User: The target is a DUF3820 family protein from Pseudomonadota.

Target sequence: MSDIDPHGQTIDYGKHRGELFTRLPVSYLRWMINEKAPQWEIAKAEFERRGDTMPKVEISGHAIDRASLRVRKIWHETRGEDEGLYSWLQRMTLEAIEHGERLECGKIKYQGMKLAIGEGAEFPTLKTVMRIGGRGGKAKA

Starting minibinder: NSEREKEILEFFNRKAESKAKAFEEYVKEGEASEKARAQFMKLLEELMRIAEANVGEMSPEEFLEELDKIIDRVLAAQ

Computed backbone of the complex, before any changes:
């Protein structure tokens, strides 16, 4: 929690260099927060000032490392602007909970992926992810 | 400015270190070969030299994109 006032402050790097934080796209603010990018604290203050909320889902460090290996192609093909892997996994997990097909094993099938989602302390937590039907995905069976 | 550049370099180092550690785990778990890890480290070191030399021009988002490309390239080659 920060007492930072975002008004009048500008981002000092990247494609938005010199722009006011109060004018940055919400997707870019979210990216800065998720990545802990330089000036992310100001981005968080502005995000909260707008009344925006982070997705109500947690991504375990293990899950993001596994996703870096297993589902990179899907991420690159389906990511939005400014949507890094962490932010993308948050969206995929939330969408999978809402729209995905729950399998007998308890995992959720969504967008060519199988997501292992468990109960976290406060929010659902993505435990791991696998690519469905990939050339390497079934070799281990 | 100089203070922002320090923060940007710290960001680069943090992300690079995180991925280097993840690649060590990839090898231990059989998800990547030691040859792939060595190639990743070689390309990562080159990226870090370029990033340090160009800290005022290479942004955090550009660094992450280049890091992603290195990972994609290394994994595709194994």

Advisor: All structures and effects on binding here are computed by a model, not measured.

User: In the binder's first helix, Glu29 forms a salt bridge with the target's Arg66. What does E29F do?

Advisor: The design is less likely to bind, by the model. Phe29 finds no steady contact, so a charge pair is apparently lost with nothing in return.

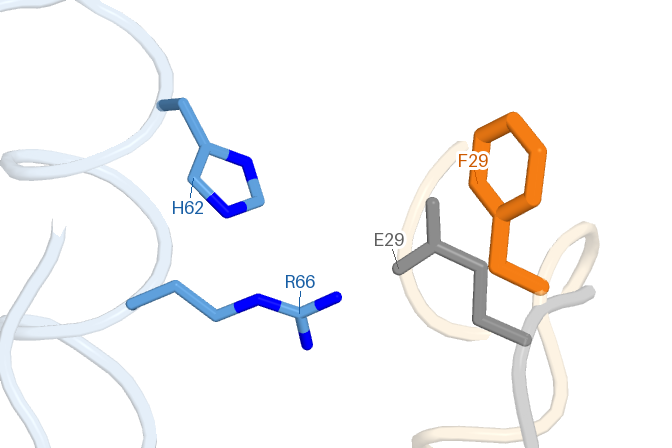
E29F near the target's His62 and Arg66, with the old side chain gray, the new one orange and target residues blue. Each close-up shows one of several predicted models, with close polar atoms joined by dashes; the discussion ignores those that don't recur across predictions.

User: Phe11, in the same helix, rests against the target's Glu35, Lys36, Ala37 and Pro38. What about F11W?

Advisor: The modelled interface holds level. Trp11 lies against the target's Trp31, Ala37 and Pro38 and hydrogen-bonds to the backbone of Glu35 and Lys36. Losses elsewhere, including binder Arg14's bond to Lys36, may cancel the gain. The parent sequence stays.

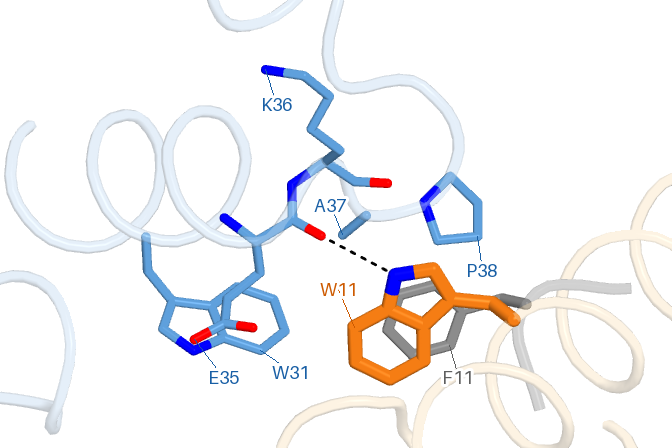
F11W beside the target's Trp31 and Glu35 through Pro38.

User: Asn1, at the binder's tip, has no steady target contact. Does N1S matter?

Advisor: The design is about as likely to bind, by the model, and is not kept. Ser1 makes no lasting contact either.

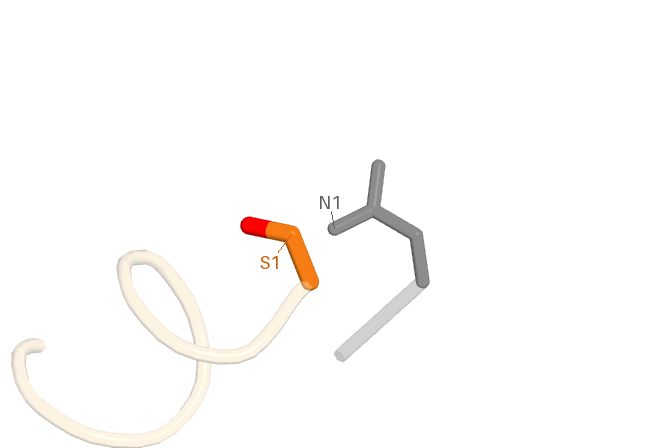
N1S, with no target residue close enough to draw.

User: Next is F11M + Y26W + D68R. Besides Phe11's contacts, binder Tyr26 touches the target's Leu69, while Asp68, in the third helix, pairs with its Arg72 and touches Trp75.

Advisor: The modelled interface deteriorates sharply, and the binder cannot be placed reliably. Setting an arginine opposite Arg72 could cause repulsion, but any of the three replacements may contribute.

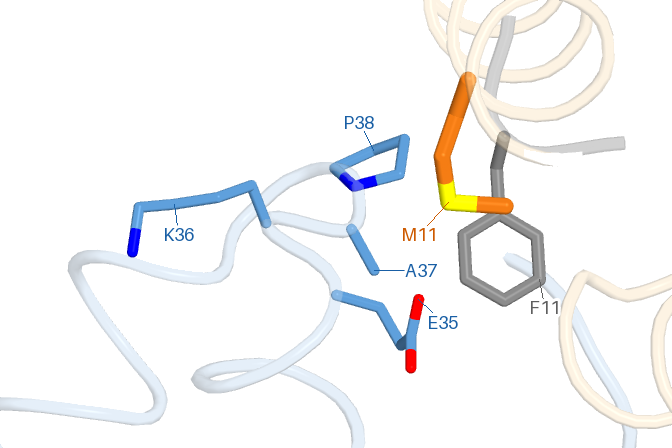
F11M with the target's Glu35 through Pro38.

User: And E7Q + F11W + D72K? Binder Glu7, like Phe11, touches the target's Pro38, and Asp72 forms a salt bridge with its Arg72 and a hydrogen bond with His76.

Advisor: By the model, binding is less likely. The binder shifts, Gln7 only grazes Pro38, and Trp11 again bonds to the target's backbone. Lys72 puts positive charge near Arg72, a plausible culprit since F11W alone is neutral.

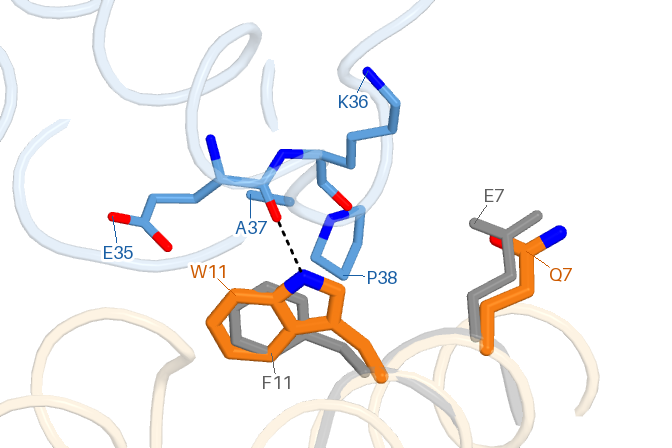
F11W and E7Q near the target's Glu35 through Pro38, with the old binder laid onto the new pose.

User: What if E7G removes the side chain that touches the target's Pro38?

Advisor: The modelled interface is essentially as good, and the parent sequence stays. Gly7 hardly reaches Pro38, and binder Arg4 loses its salt bridge to the target's Asp12, suggesting neither contact is essential.

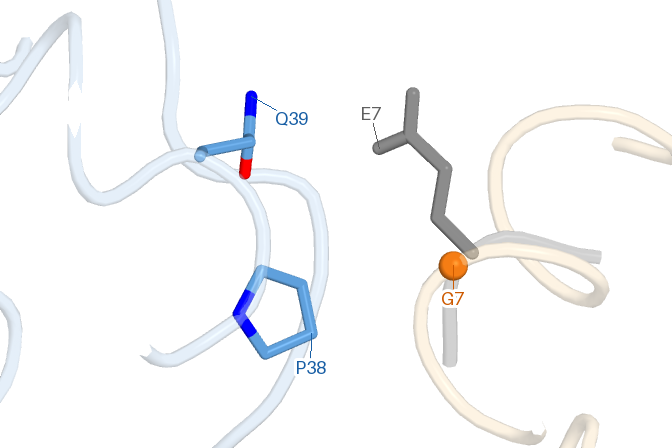
E7G near the target's Pro38 and Gln39.

User: The binder's Lys15 holds the target's Glu35 by a salt bridge and a backbone hydrogen bond. How does K15W fare?

Advisor: It is far less likely to bind, by the model. Trp15 leans on Glu35 but makes neither bond, so this acidic spot seems to need a positive partner more than bulk.

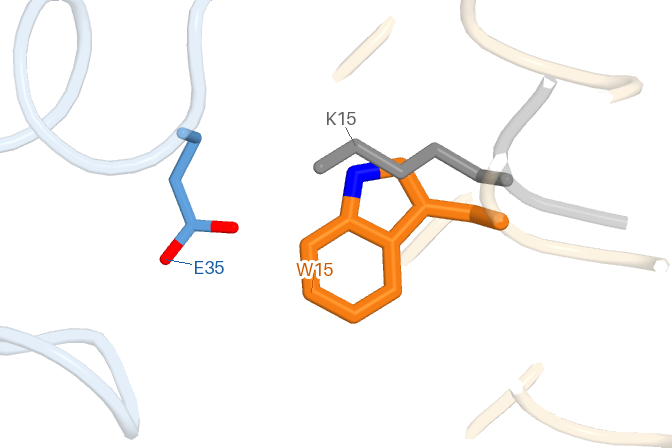
K15W beside the target's Glu35.

User: What about F11K, where the binder's ring covers the target's Glu35 through Pro38?

Advisor: The modelled interface deteriorates severely, leaving no dependable placement. A flexible, charged chain probably cannot replace the broad face that phenylalanine or tryptophan lays over Ala37 and Pro38.

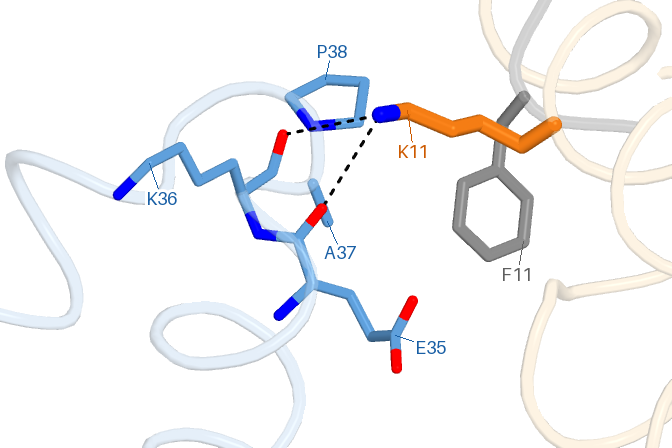
F11K with the target's Glu35 through Pro38.

User: P60A + L64F + L75Q alters the third helix. Pro60 sits against the target's Tyr13 and Pro38, Leu64 against Trp31 and Glu35, and Leu75 against Leu69.

Advisor: Binding becomes much less likely, by the model, which settles on no clear arrangement. Three nonpolar contacts change in size or polarity together, so the fit may be spoiled at any of them.

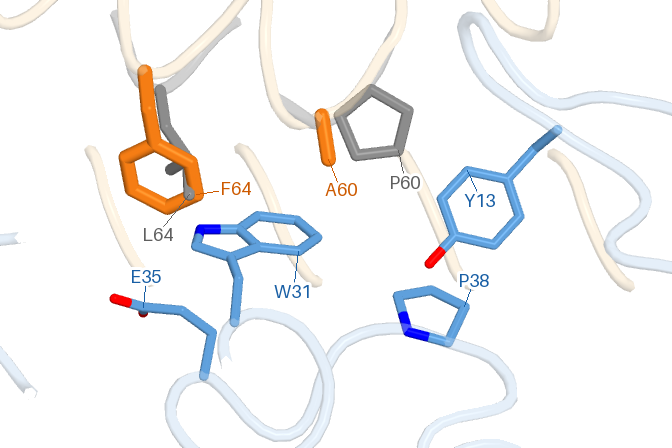
P60A and L64F near the target's Tyr13, Trp31, Glu35 and Pro38.

User: Then K15L + S59Y + P60K? Binder Lys15 pairs with the target's Glu35, Ser59 in a loop grazes its Gly14, and Pro60 meets Tyr13 and Pro38.

Advisor: The modelled interface deteriorates greatly, with the binder's position uncertain. Leucine cannot pair with Glu35, and lysine brings charge to a nonpolar contact. Either could explain it, and Tyr59's part is unknown.

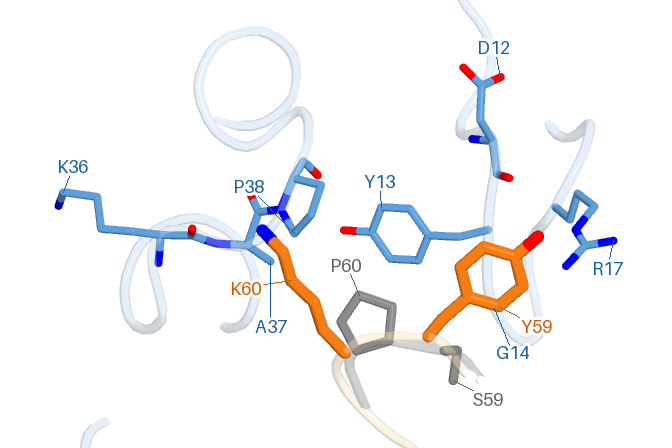
P60K and S59Y laid onto the earlier pose, near target residues including Tyr13, Gly14 and Pro38.

User: How about F11W + S18G + K19Q? Phe11 covers the target's Glu35 through Pro38, Ser18 has no steady contact, and Lys19 hydrogen-bonds to the target's Ser68.

Advisor: This design is more likely to bind, by the model, and becomes the parent sequence. Trp11 bonds to the backbone of Glu35 and Lys36. Gln19 keeps Ser68 and adds the backbone of the target's Asp65, while Gly18 skims Asp65 and Arg66. Binder Glu25 takes over from Glu29 in pairing with Arg66. Since F11W alone is neutral, the other replacements probably matter, perhaps by letting the helix settle closer.

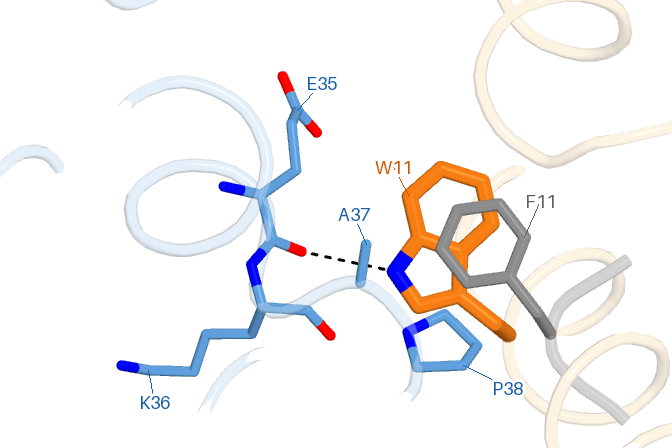
F11W against the target's Glu35 through Pro38.

User: Val27, in the binder's first helix, has no steady target contact. What does V27A do?

Advisor: The modelled interface improves, and this replacement joins the parent sequence. Ala27 has no steady contact either, so contacts do not explain the gain. Alanine's greater preference for helices might.

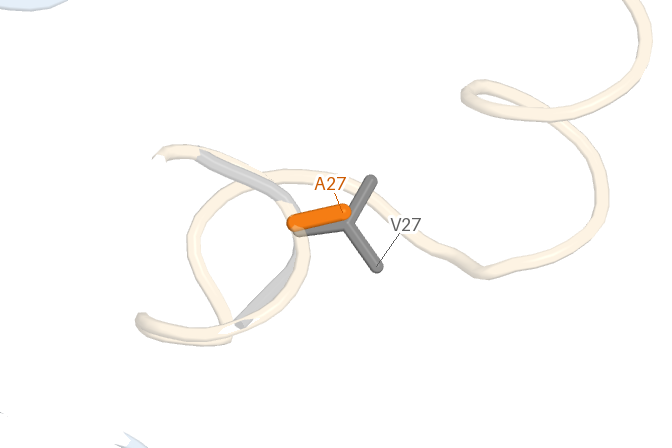
V27A, with no target residue within drawing range.

User: Now E25P + Y26L + E31R. In this parent sequence, Glu25 pairs with the target's Arg66 and Arg70. Tyr26 touches Leu69 and Arg70 and bonds to Leu69's backbone, and Glu31, in a loop, holds Arg131 and the backbone of Arg135.

Advisor: The design is much less likely to bind, by the model. Pro25 scarcely reaches the arginines, Leu26 packs without the hydrogen bond, and Arg31 sits near the like-charged Arg70. Losing two acids at this positive patch probably hurts, and proline may also distort the helix.

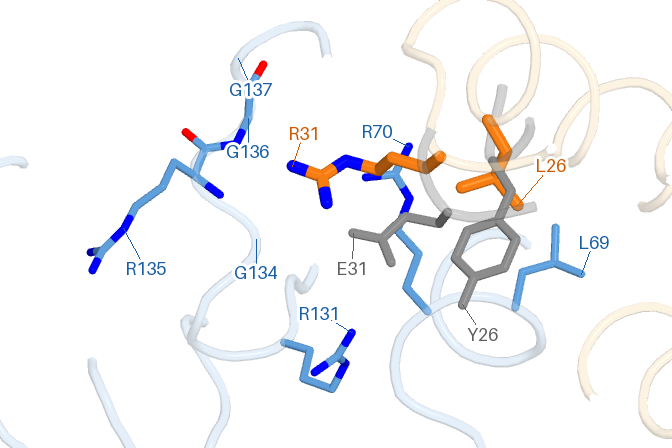
E31R and Y26L near target residues including Leu69, Arg70, Arg131 and Arg135.

User: Binder Trp11 bonds to the backbone of the target's Glu35 and Lys36 and covers Ala37 and Pro38. What if W11F reverses it?

Advisor: The modelled interface scarcely changes, so the parent sequence keeps tryptophan. Phe11 rests on Glu35, Ala37 and Pro38, and binder Arg14 regains its bond to Lys36. The aromatic face seems to count more than tryptophan's hydrogen bonds.

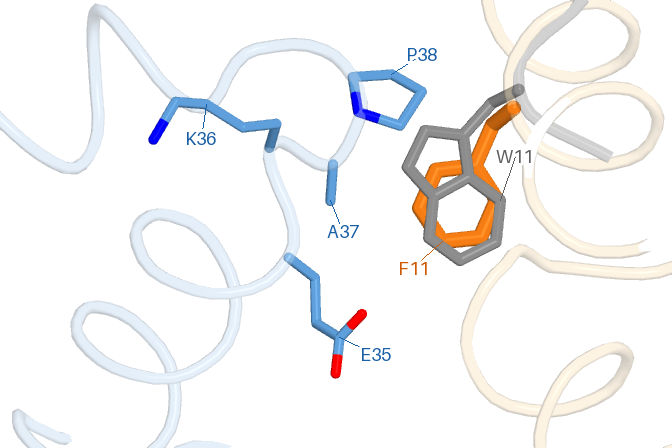
W11F beside the target's Glu35 through Pro38.

User: Ile8, a turn earlier in that helix, also touches the target's Pro38. And I8R?

Advisor: By the model, it is less likely to bind. Arg8 still touches Pro38 and gains a salt bridge with the target's Asp12, but binder Glu7 now approaches the like-charged Glu41, and Glu61 loses a backbone bond to the target's Lys15. A compact nonpolar residue may simply fit better.

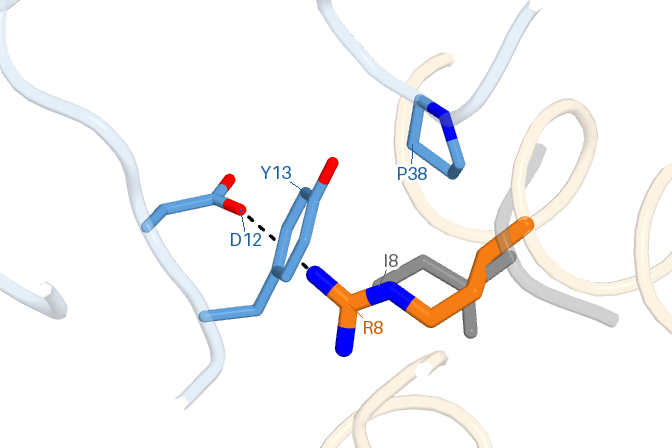
I8R near the target's Asp12, Tyr13 and Pro38.

User: Next is R4L + Y26R + D68A. Binder Arg4 pairs with the target's Asp12 and touches Gln39, Tyr26 lies on Leu69 and Arg70, and Asp68 pairs with Arg72.

Advisor: The modelled interface deteriorates heavily. Leu4 merely touches Asp12, Ala68 hardly reaches Arg72, and Arg26 keeps Leu69 but approaches the positive Arg66. Two lost salt bridges and added repulsion may share the blame.

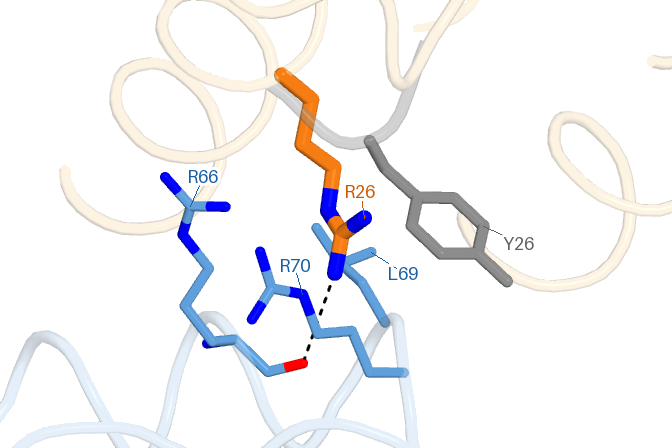
Y26R near the target's Arg66, Leu69 and Arg70.

User: What about K28Q + E61Q + I71E? Binder Lys28 shares a backbone bond with the target's Lys140. Glu61 rests on the target's Tyr28 and Trp31, bonding to Tyr28 and the backbone of Lys15. Ile71 touches Leu69 and Arg72.

Advisor: Binding is far less likely, by the model, and no trustworthy placement emerges. Gln61 could weaken those hydrogen bonds, and Glu71 brings charge to a nonpolar contact, but the effects cannot be separated.

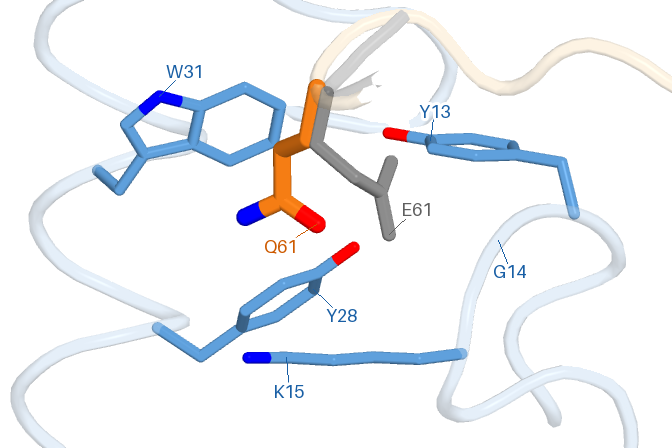
E61Q laid onto the earlier pose, near target residues including Lys15, Tyr28 and Trp31.

User: Binder Leu75 now only brushes the target's Leu69 and Arg72. How does L75G fare?

Advisor: The modelled interface deteriorates. Gly75 has no steady contact, and binder Tyr26 and Lys28 lose their bonds to the target's backbone. Glycine may loosen the third helix or its support of the first.

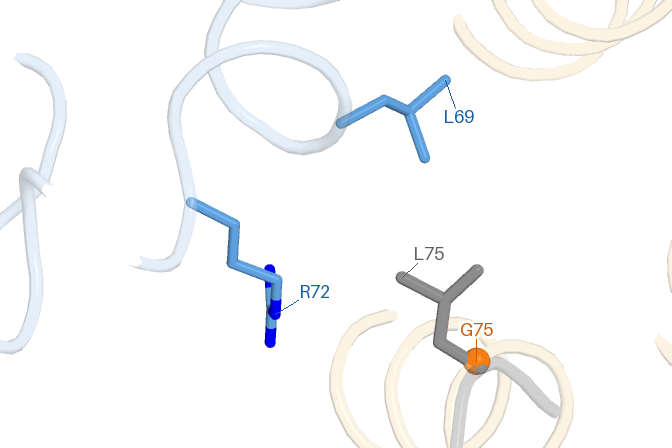
L75G near the target's Leu69 and Arg72.

User: And I8F + Y26H + L75H? Ile8 touches the target's Pro38, Tyr26 lies on Leu69 and Arg70 with a bond to Leu69's backbone, and Leu75 brushes Leu69 and Arg72.

Advisor: This design is much less likely to bind, by the model. Phe8 adds the target's Tyr13 and His75 stays marginal, while His26 packs without the hydrogen bond. Binder Lys28 and Glu29 lose contacts with the target's tail, suggesting that end loosens, though no single replacement can be blamed.

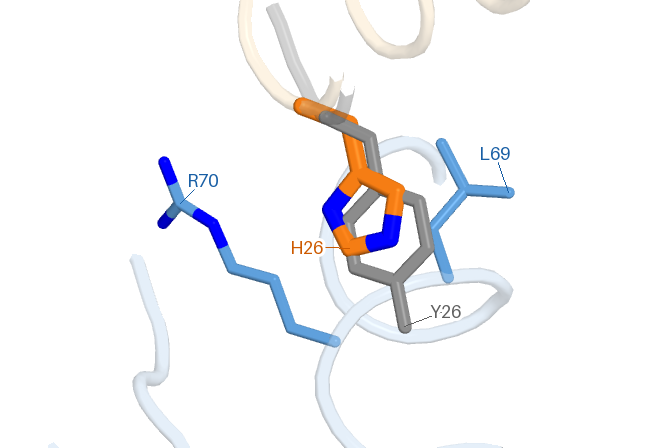
Y26H beside the target's Leu69 and Arg70.

User: Which design is best overall, and what does this target want?

Advisor: The best carries F11W + S18G + K19Q + V27A and is far more likely to bind than the start, by the model: NSEREKEILEWFNRKAEGQAKAFEEYAKEGEASEKARAQFMKLLEELMRIAEANVGEMSPEEFLEELDKIIDRVLAAQ

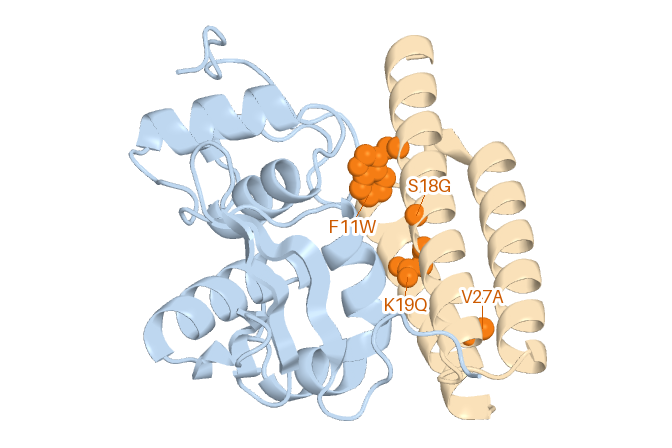
The final complex, with the target pale blue, the binder pale orange and side chains changed from the start as orange spheres.

The predictions favor an aromatic residue at binder position 11 over the target's Ala37 and Pro38, isoleucine beside it at 8, and lysine at 15 for Glu35. They also favor Gly18 with Gln19, near the target's Asp65 and Ser68, and alanine at 27.

Acids at binder positions 25, 29, 31, 68 and 72 complement the target's arginines. Binder Tyr26 and Ile71 cover Leu69, while Pro60, Glu61 and Leu64 meet the target's Tyr13, Tyr28 and Trp31. Apart from position 29, the evidence for these comes from combined replacements. Binder positions 1 and 7 appear tolerant.

The predictions argue against positive charge facing the target's arginines, charged replacements at binder positions 8 and 11, trading the salt bridges at 15 or 29 for bulky rings, and glycine at 75.